# Antibody Fv variants against a Bacteroides phosphohydrolase

The target was a phosphohydrolase from Bacteroides.

Target sequence: MSYITTFTGKHFDPIHPVPEKIDMKDIAHALSLICRANGHTRFFYSVAQHSIACCKEAKTRGLSNHIQLGCLLHDSCETYMSNVTRPIKAKLTEYLKFEDHLQNMIWNHFISESLSDTEN

Starting Fv, with heavy (HC) and light (LC) chains each numbered sequentially: VH: QVQLVQSGAEVKKPGASVKVSCKASGYFFIFHNMHWVRQAPGQGLEWIGYIRRKYDEAYYNQKFKNRVTMTRDTSTSTAYMELSRLRSEDTAVYYCARADISNDTIVYPFTIWGQGTTLTVSS VL: DIQMTQSPSSLSASVGDRVTITCKASQSVYQSGSNSLNWYQQKPGKAPKLLIYAASRLQSGVPSRFSGSGSGTDFTLTISPVQAEDFATYYCQQEKDNIFTFGAGTKLELK

Computed backbone of the complex, before any changes:
């Protein structure tokens, strides 16, 4: 049995995720403490800061609320998986599958299926 | 309705390059991976590579070593595949395909396909 | 590199027949809890169409006369009963290890 204990106290299995254990409070908390660029920025810059910037850019372009929320959450799987640098991740093919699966599950949990049906 | 509409037929000489476009509509382009597959006349399907939604990471079939580049333009919802140093054996129909994932499996079948772009490479 | 061997390369059948197409991988395509094997149908001049994913899961809108089975290295697509619109070429495709490999195809022809 394997799981992580989230900020809200949930036992979350990143390999076999269930939608009922996904919580925005866990996402916001964890992403505010995970640094971008594996820490190689001049100052701390969190995944949450990056996600907010992406959402604001979508809003500035006049994109729909669904797209804005999609951008806000586009790195949300890192809440449960952290991040791996691209050269190493390219060699970790199962990690890529788990990453895409979990990210899709988080999007579907907070954003209606219309995200997949909506105009570009 | 989800659609992938590809650019028109191309005729090229050996040594040239081609850039095929694939315009997506009816879904959120930036949240899906895009694959490219080709089919030579009378032959089977051959996977070329894909561009991943996350940071436009591209992964290529090694057969196309250093000849293929996949990009996308999120402002126009368009994916591109560029193939350089063309040879006569590159004559094929080129397809873009969107891969989808289900919540109950961890596979990425190609559920939405473009209509195909015919490339002819001849002297 | 995982090689995919489809057999037969072609076969003839009549409407109403039971048809079986096989696909053999050079190594297991099981990864991350799933058999990473999909089946496609292609008619002349058209793009492929997904039939079966994860070895045995029927794609939405695909008739139940199509079924997939197998695991690891050996996979089967079954069409029973064959209908007139099923005469086409069928491809298996694996996706293990971030590499996507198609079989050579099996052409199903009207007898």
């Amino acid at each position: 049995m394997s799981y992580i204990t989230t900020f809200t106290g949930k036992h979350f299995d990143p390999i076999h995720p269930v939608p009922e254990k996904i919580d925005m409070k866990d996402i916001a908390h964890a992403l505010s403490l995970i640094c971008r660029a594996n820490g190689h920025t001049r100052f701390f810059y969190s995944v949450a800061q990056h996600s907010i910037a992406c959402c604001k850019e979508a809003k500035t372009r006049g994109l729909s609320n669904h797209i804005q929320l999609g951008c806000l959450l586009h790195d949300s799987c890192e809440t449960y998986m952290s991040n791996v640098t691209r050269p190493i991740k390219a060699k970790l093919t199962e990690y890529l599958k788990f990453e895409d699966h979990l990210q899709n599950m988080i999007w579907n949990h907070f954003i209606s299926e219309s995200l997949s049906d909506t105009e570009n | 309705q989800v659609q992938l509409v590809q650019s028109g037929a191309e005729v090229k000489k050996p040594g040239a390059s081609v850039k095929v476009s694939c315009k997506a509509s009816g879904y959120f382009f930036i949240f899906h991976n895009m694959h490219w597959v080709r089919q030579a006349p009378g032959q089977g399907l051959e996977w070329i590579g894909y561009i991943r939604r996350k940071y436009d990471e591209a992964y290529y079939n090694q057969k196309f070593k250093n000849r293929v580049t996949m990009t996308r333009d999120t402002s126009t919802s368009t994916a591109y595949m560029e193939l350089s140093r063309l040879r006569s054996e590159d004559t094929a129909v080129y397809y873009c395909a969107r891969a989808d994932i289900s919540n109950d499996t961890i596979v990425y079948p190609f559920t939405i396909w473009g209509q195909g772009t015919t490339l002819t490479v001849s002297s | 590199d995982i090689q995919m061997t489809q057999s037969p390369s072609s076969l003839s059948a009549s409407v109403g027949d039971r048809v079986t197409i096989t696909c053999k991988a050079s190594q297991s395509v099981y990864q991350s809890g799933s058999n990473s094997l999909n089946w496609y149908q292609q008619k002349p001049g058209k793009a492929p169409k997904l039939l079966i994913y994860a070895a045995s899961r029927l794609q939405s809108g695909v008739p139940s006369r199509f079924s997939g089975s197998g695991s690891g290295t050996d996979f089967t697509l079954t069409i029973s009963p064959v209908q007139a619109e099923d005469f086409a070429t069928y491809y298996c495709q694996q996706e293990k290890d971030n590499i996507f490999t198609f079989g050579a195809g099996t052409k199903l022809e009207l007898k």

All structures and binding outcomes were computed, and none was checked by experiment.

## CDR-H1 and CDR-L1

Logged HC G26K/Y27L. Predicted affinity was about that of the starting design, which remained the reference. The lysine lay against target D117, which glycine had only grazed, while the leucine touched target I67 in place of the tyrosine's partner, S116. Elsewhere, HC E57 lost its salt bridge to target K89. These exchanges brought no apparent net benefit.

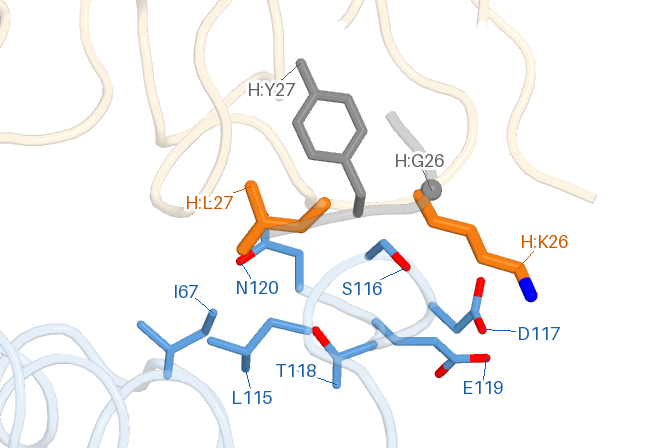
HC G26K/Y27L near target I67, S116 and D117, with old side chains in gray, new ones in orange and target residues in blue. Throughout, dashed lines are the polar contacts of just the one model drawn; the discussion ignores those that don't recur across predictions.

LC S32Y, compared with the reference, produced tighter predicted binding and became the new reference. Serine had hydrogen-bonded to target E94 and rested against F98. Tyrosine kept a hydrogen bond to target E94 and the F98 contact, and added packing against E94 and I15. Its ring plausibly covered more nonpolar surface while still offering a polar group, although contacts also changed elsewhere.

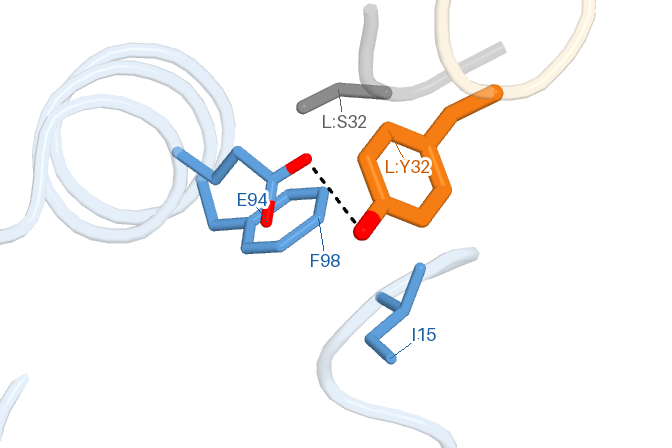
LC S32Y beside target I15, E94 and F98.

## CDR-H3 and CDR-H2 along the target's H101 helix

For the HC S102D variant, the predicted strength of binding shrank, and the swap was dropped. Serine had only brushed target H101 and N104, and aspartate found no lasting partner. The flanking HC I101 and HC N103 lost their backbone hydrogen bonds to target N104 and H101, respectively, suggesting that the carboxylate disturbed how the loop sat on the helix.

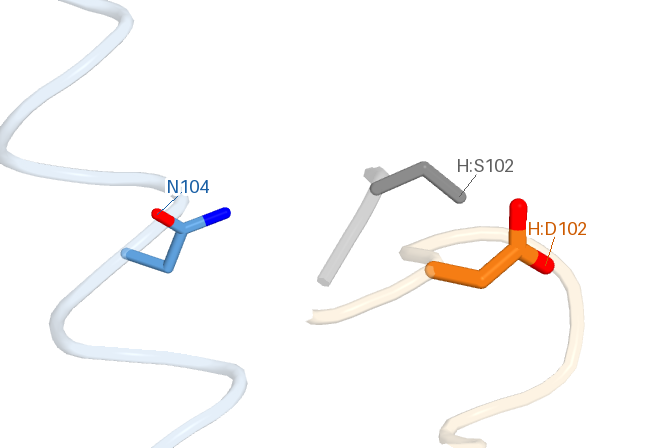
HC S102D near target N104.

Computed for HC R53K/S102L: weaker binding to the target, so neither swap was kept. Lysine preserved the arginine's contact with target W107 and added D100. Leucine made no stable contact, and neighboring HC I101 traded its packing on target D100 for H101. The swaps were not separated, but this second setback involving HC S102 was consistent with a preference for a small, neutral residue there.

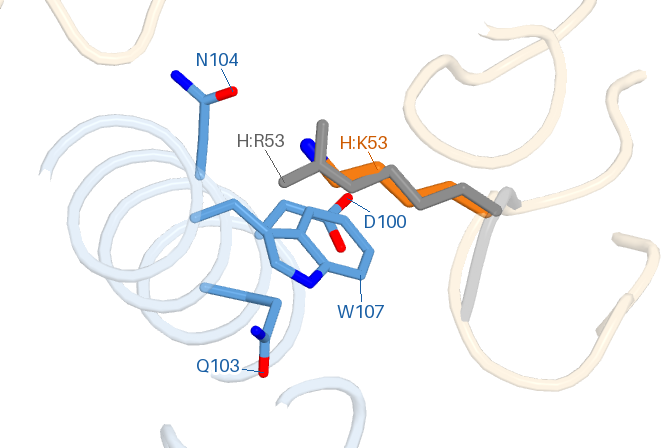
HC R53K among target D100, Q103, N104 and W107.

Logged HC N103W. Predicted affinity worsened, and the reference stood. Asparagine had made a backbone hydrogen bond to target H101, packed against M105 and hydrogen-bonded to N108. Tryptophan gave up all of this and merely skimmed target H101 and N104. The indole was probably too bulky for a site that suited a compact amide.

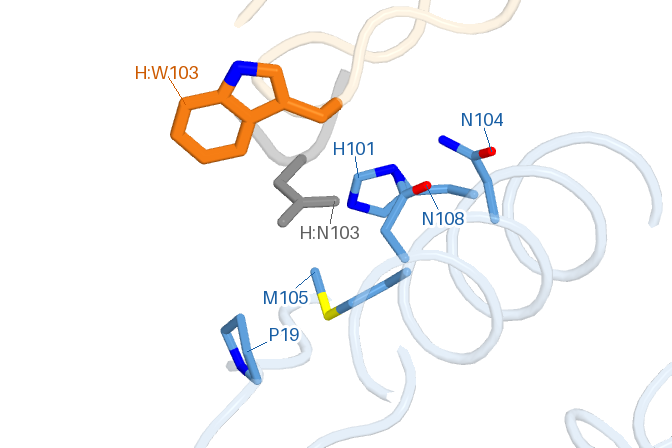
HC N103W facing target H101, N104, M105 and N108.

HC Y59R/N103D gave looser modeled binding than the reference and was set aside. Aspartate retained the asparagine's contacts with target H101, M105 and N108. Arginine exchanged the tyrosine's packing against target A90 and L96 for a hydrogen bond to the A90 backbone. Either the lost aromatic packing or the cost of taking new charges out of water could have been responsible.

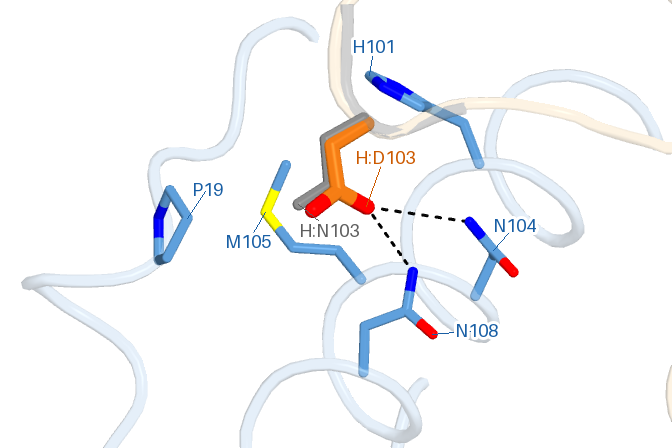
HC N103D with target H101, N104, M105 and N108.

## Loops around the target's R86 to N104 stretch

For the LC Y32T/N98G variant, predicted binding strength persisted, leaving the reference unchanged. Threonine packed against target E94, K97 and F98 but lacked the tyrosine's I15 contact and E94 hydrogen bond. Glycine lost the asparagine's contacts with target T93 and L96. Gains elsewhere, including HC I106 against target F98, may have compensated. In this combination, LC position 32 did not need a ring.

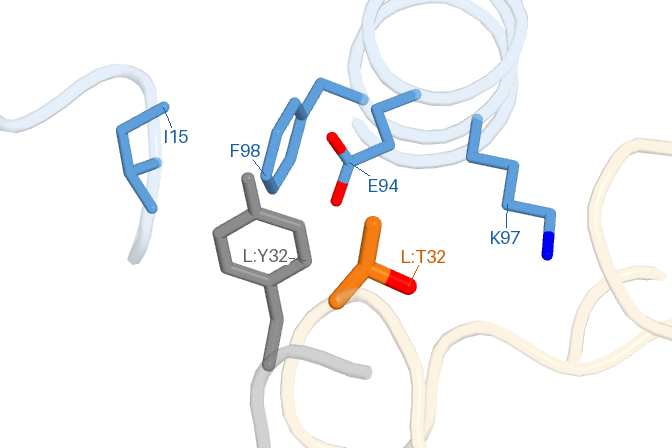
LC Y32T near target I15, E94, K97 and F98.

Computed for HC I30T/E57I: tighter binding to the target, and both swaps entered the reference. HC T30 gave up the isoleucine's contact with target I67. HC E57 had lain against target R86 and formed a salt bridge with K89, whereas HC I57 packed against target A90.

The binder also shifted on the target, and HC Y55 gained a hydrogen bond to target K89 and packing with K89 and L96. Exposed salt bridges often contribute little because water competes for both charges, so nonpolar packing in the new orientation may have been worth more. Neither swap could be credited alone.

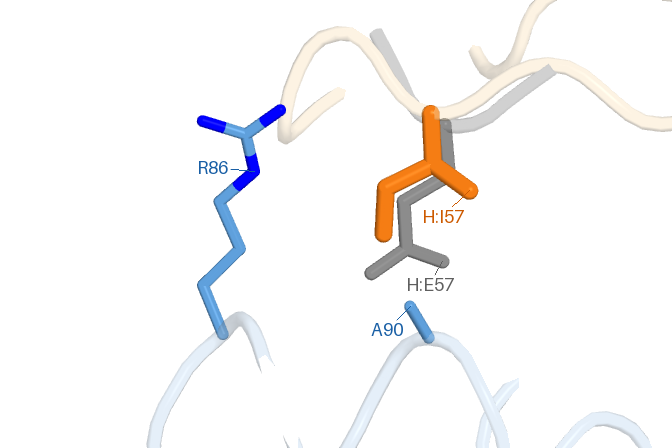
HC E57I near target R86 and A90, with the old binder superimposed on the new pose.

Logged HC Y59L/I101Y. Predicted affinity fell below that of the new reference, and the pair was discarded. HC Y59 had hydrogen-bonded to the backbone of target A90 and touched T93, but leucine scarcely reached either. HC I101 had packed across target D100, H101 and N104, with a backbone hydrogen bond to N104, while tyrosine kept only the N104 packing. HC Y55 also lost its hold on target K89 and L96. Both swapped sites appeared to fit less well.

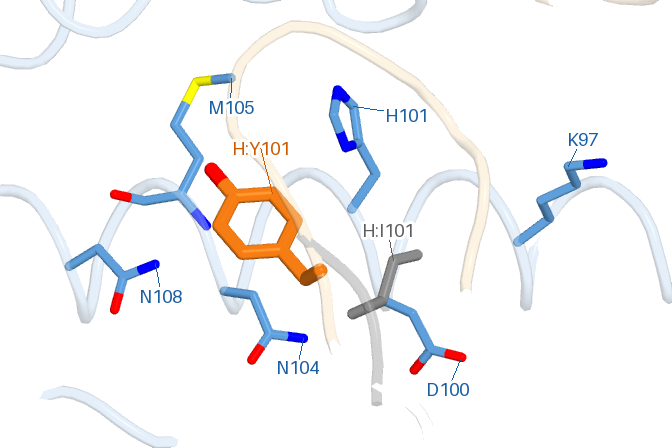
HC I101Y alongside target D100, H101 and N104.

HC P109Y, set against the reference, produced tighter predicted binding and was carried forward. Neither proline nor tyrosine had a persistent target contact, so direct interactions did not explain the result. Elsewhere, HC N33 gained a hydrogen bond to target D100 and HC R53 a salt bridge to target E99, while HC R98 lost one to target D117. Replacing the rigid proline may have let the loops settle differently.

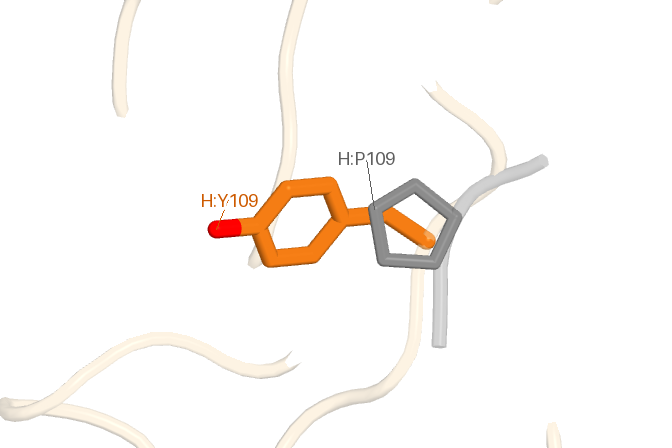
HC P109Y, with no target residue close enough to be drawn.

## The target's E99 and D100 patch and the surface around F98

For the HC R52H/R53P variant, modeled binding strength held about level, and the reference was retained. HC R52 had packed against target L96 and formed a salt bridge with D100, and histidine still reached that aspartate by a hydrogen bond. Proline lost the salt bridges from HC R53 to target E99 and D100. Those bridges appeared dispensable here, perhaps offset by new packing of HC F28 against target G70 and W107.

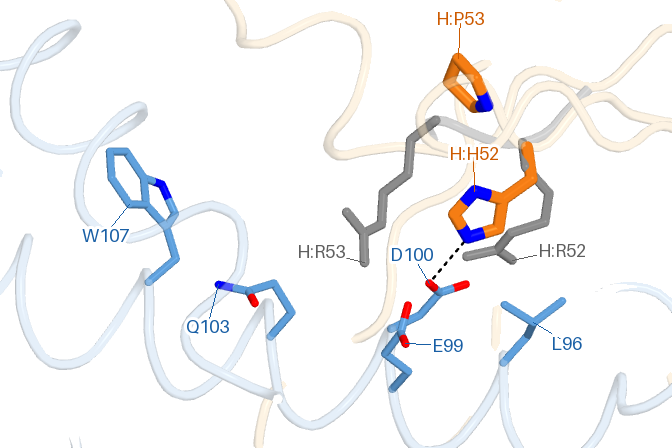
HC R52H/R53P opposite target L96, E99, D100 and W107.

Computed for HC I106L: essentially unaltered binding, so isoleucine stayed. Both side chains lay against target K97, F98 and H101, and leucine also reached I15. The site seemed to accept either branching pattern in an aliphatic residue of this size, with no evident reward for the extra contact.

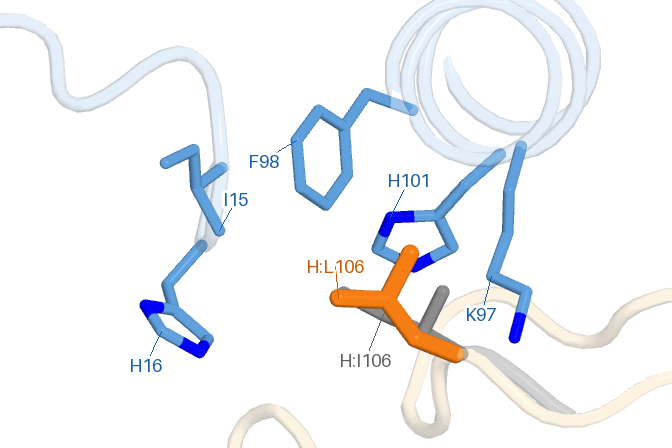
HC I106L among target I15, K97, F98 and H101.

Logged HC R52S/I106S. Expected affinity worsened, and the swaps were not adopted. HC S52 lost the arginine's contacts with target L96 and D100. HC S106 still touched target K97 and H101 but no longer F98. The hydrogen bond from HC N33 to target D100 and the bridge from HC R53 to target E99 also disappeared. Serine may have been too short at either site, and this variant could not apportion the loss.

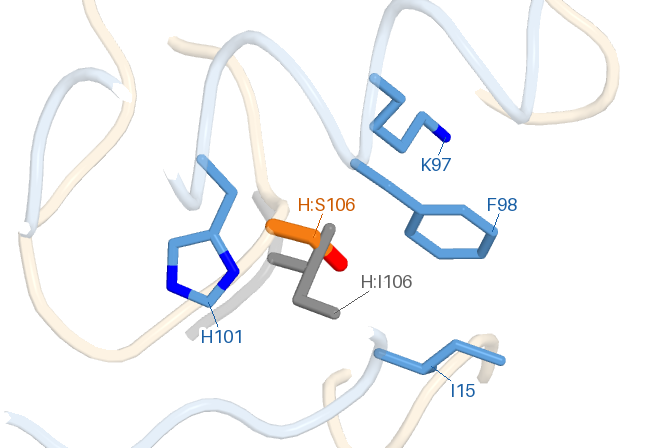
HC I106S near target I15, K97, F98 and H101.

HC R53P/LC S36D produced predicted binding equivalent to the reference and did not replace it. Proline again removed the bridges to target E99 and D100, and HC F28 again gained packing against target G70 and W107. LC D36 formed a salt bridge with target K97, where serine had lacked a stable partner. Since both variants containing HC R53P came out level, there was no clear sign that this new bridge helped.

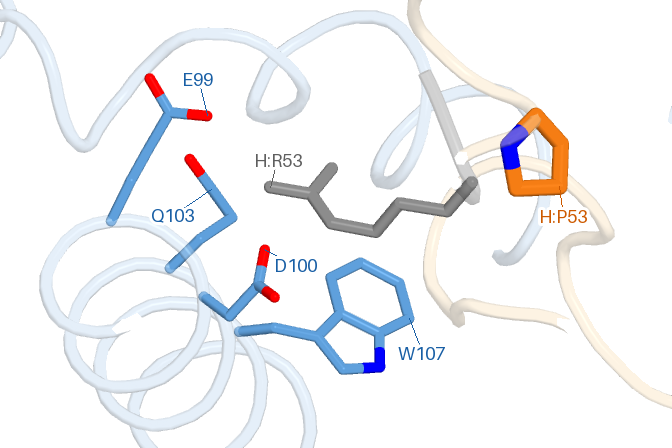
HC R53P near target E99, D100, Q103 and W107.

For the HC R52P variant, computed binding strength shrank, and arginine was kept. Proline lost both the packing against target L96 and the salt bridge to D100, and HC R53 lost its bridge to target E99. Of the replacements tried at HC position 52, only histidine had preserved a bond to target D100, and only its variant had held level. That pointed to a need for a polar partner for this aspartate, although proline may also have strained the loop.

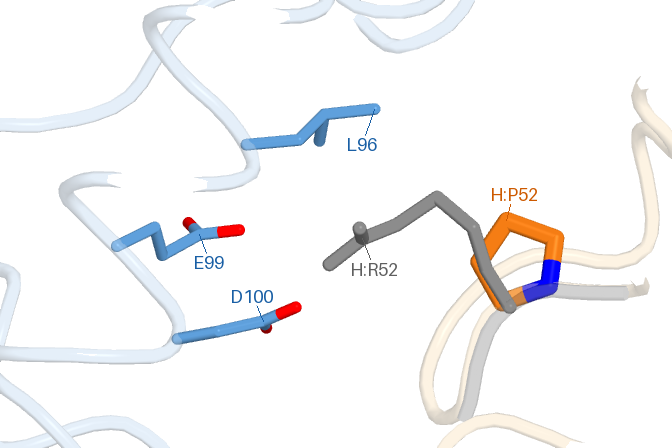
HC R52P beside target L96, E99 and D100.

Computed for LC Y32W: binding about unaltered, so tyrosine remained. Tryptophan kept the hydrogen bond to target E94 and the packing against F98. It gave up packing on target E94 while adding contact with I15 and a backbone hydrogen bond to H16. The larger ring apparently had room but offered no net advantage.

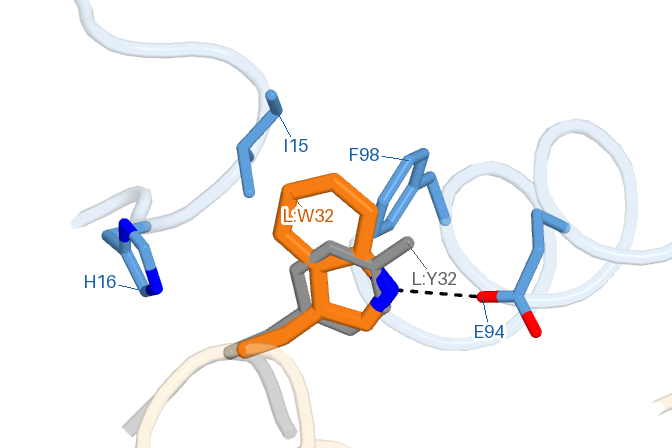
LC Y32W with target I15, H16, E94 and F98.

## The whole interface

The best design overall carried HC I30T/E57I/P109Y and LC S32Y, and its predicted binding was far better than that of the starting Fv.

Final sequence: VH: QVQLVQSGAEVKKPGASVKVSCKASGYFFTFHNMHWVRQAPGQGLEWIGYIRRKYDIAYYNQKFKNRVTMTRDTSTSTAYMELSRLRSEDTAVYYCARADISNDTIVYYFTIWGQGTTLTVSS VL: DIQMTQSPSSLSASVGDRVTITCKASQSVYQYGSNSLNWYQQKPGKAPKLLIYAASRLQSGVPSRFSGSGSGTDFTLTISPVQAEDFATYYCQQEKDNIFTFGAGTKLELK

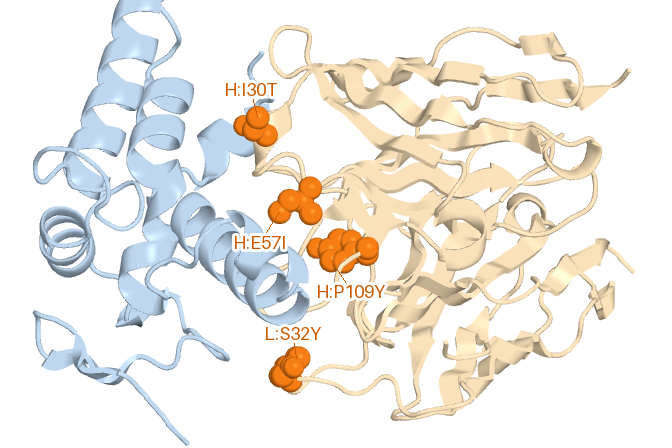
The final complex, with the target in pale blue, the binder in pale orange and the side chains that differ from the start as orange spheres.

The predictions favored a binder that followed the target's helical surface from R86 to N108. Near its center, target D100 called for a hydrogen-bond donor with enough reach at HC position 52, either arginine or, in one paired variant, histidine. HC N33 and HC Y108 also bonded to target D100, and HC K54 paired with target D75, though these were never varied. The salt bridges of HC R53 could be lost in both pairings tried.

In CDR-H3, the models favored branched aliphatic residues at HC I101 and HC I106, with leucine equally acceptable at the latter. They also favored a small neutral residue at HC S102 and a compact amide at HC N103. Tyrosine was preferred to proline at HC position 109, apparently indirectly.

Around target K89 to L96, the favored arrangement used the rings and hydroxyls of HC Y55 and HC Y59 beside nonpolar HC I57, although no variant isolated their contributions or that of HC I101. HC F28 and HC F31 covered nonpolar target residues, including I67, W107 and L115. Beside target E94 and F98, LC position 32 did better with tyrosine than serine, and tryptophan, or threonine paired with LC N98G, matched tyrosine.

The predictions argued against stripping the target D100 contact from HC position 52, placing an acid at HC position 102 or crowding HC position 103 with a large ring. They also gave no reason to assume that one more contact or salt bridge would tighten binding.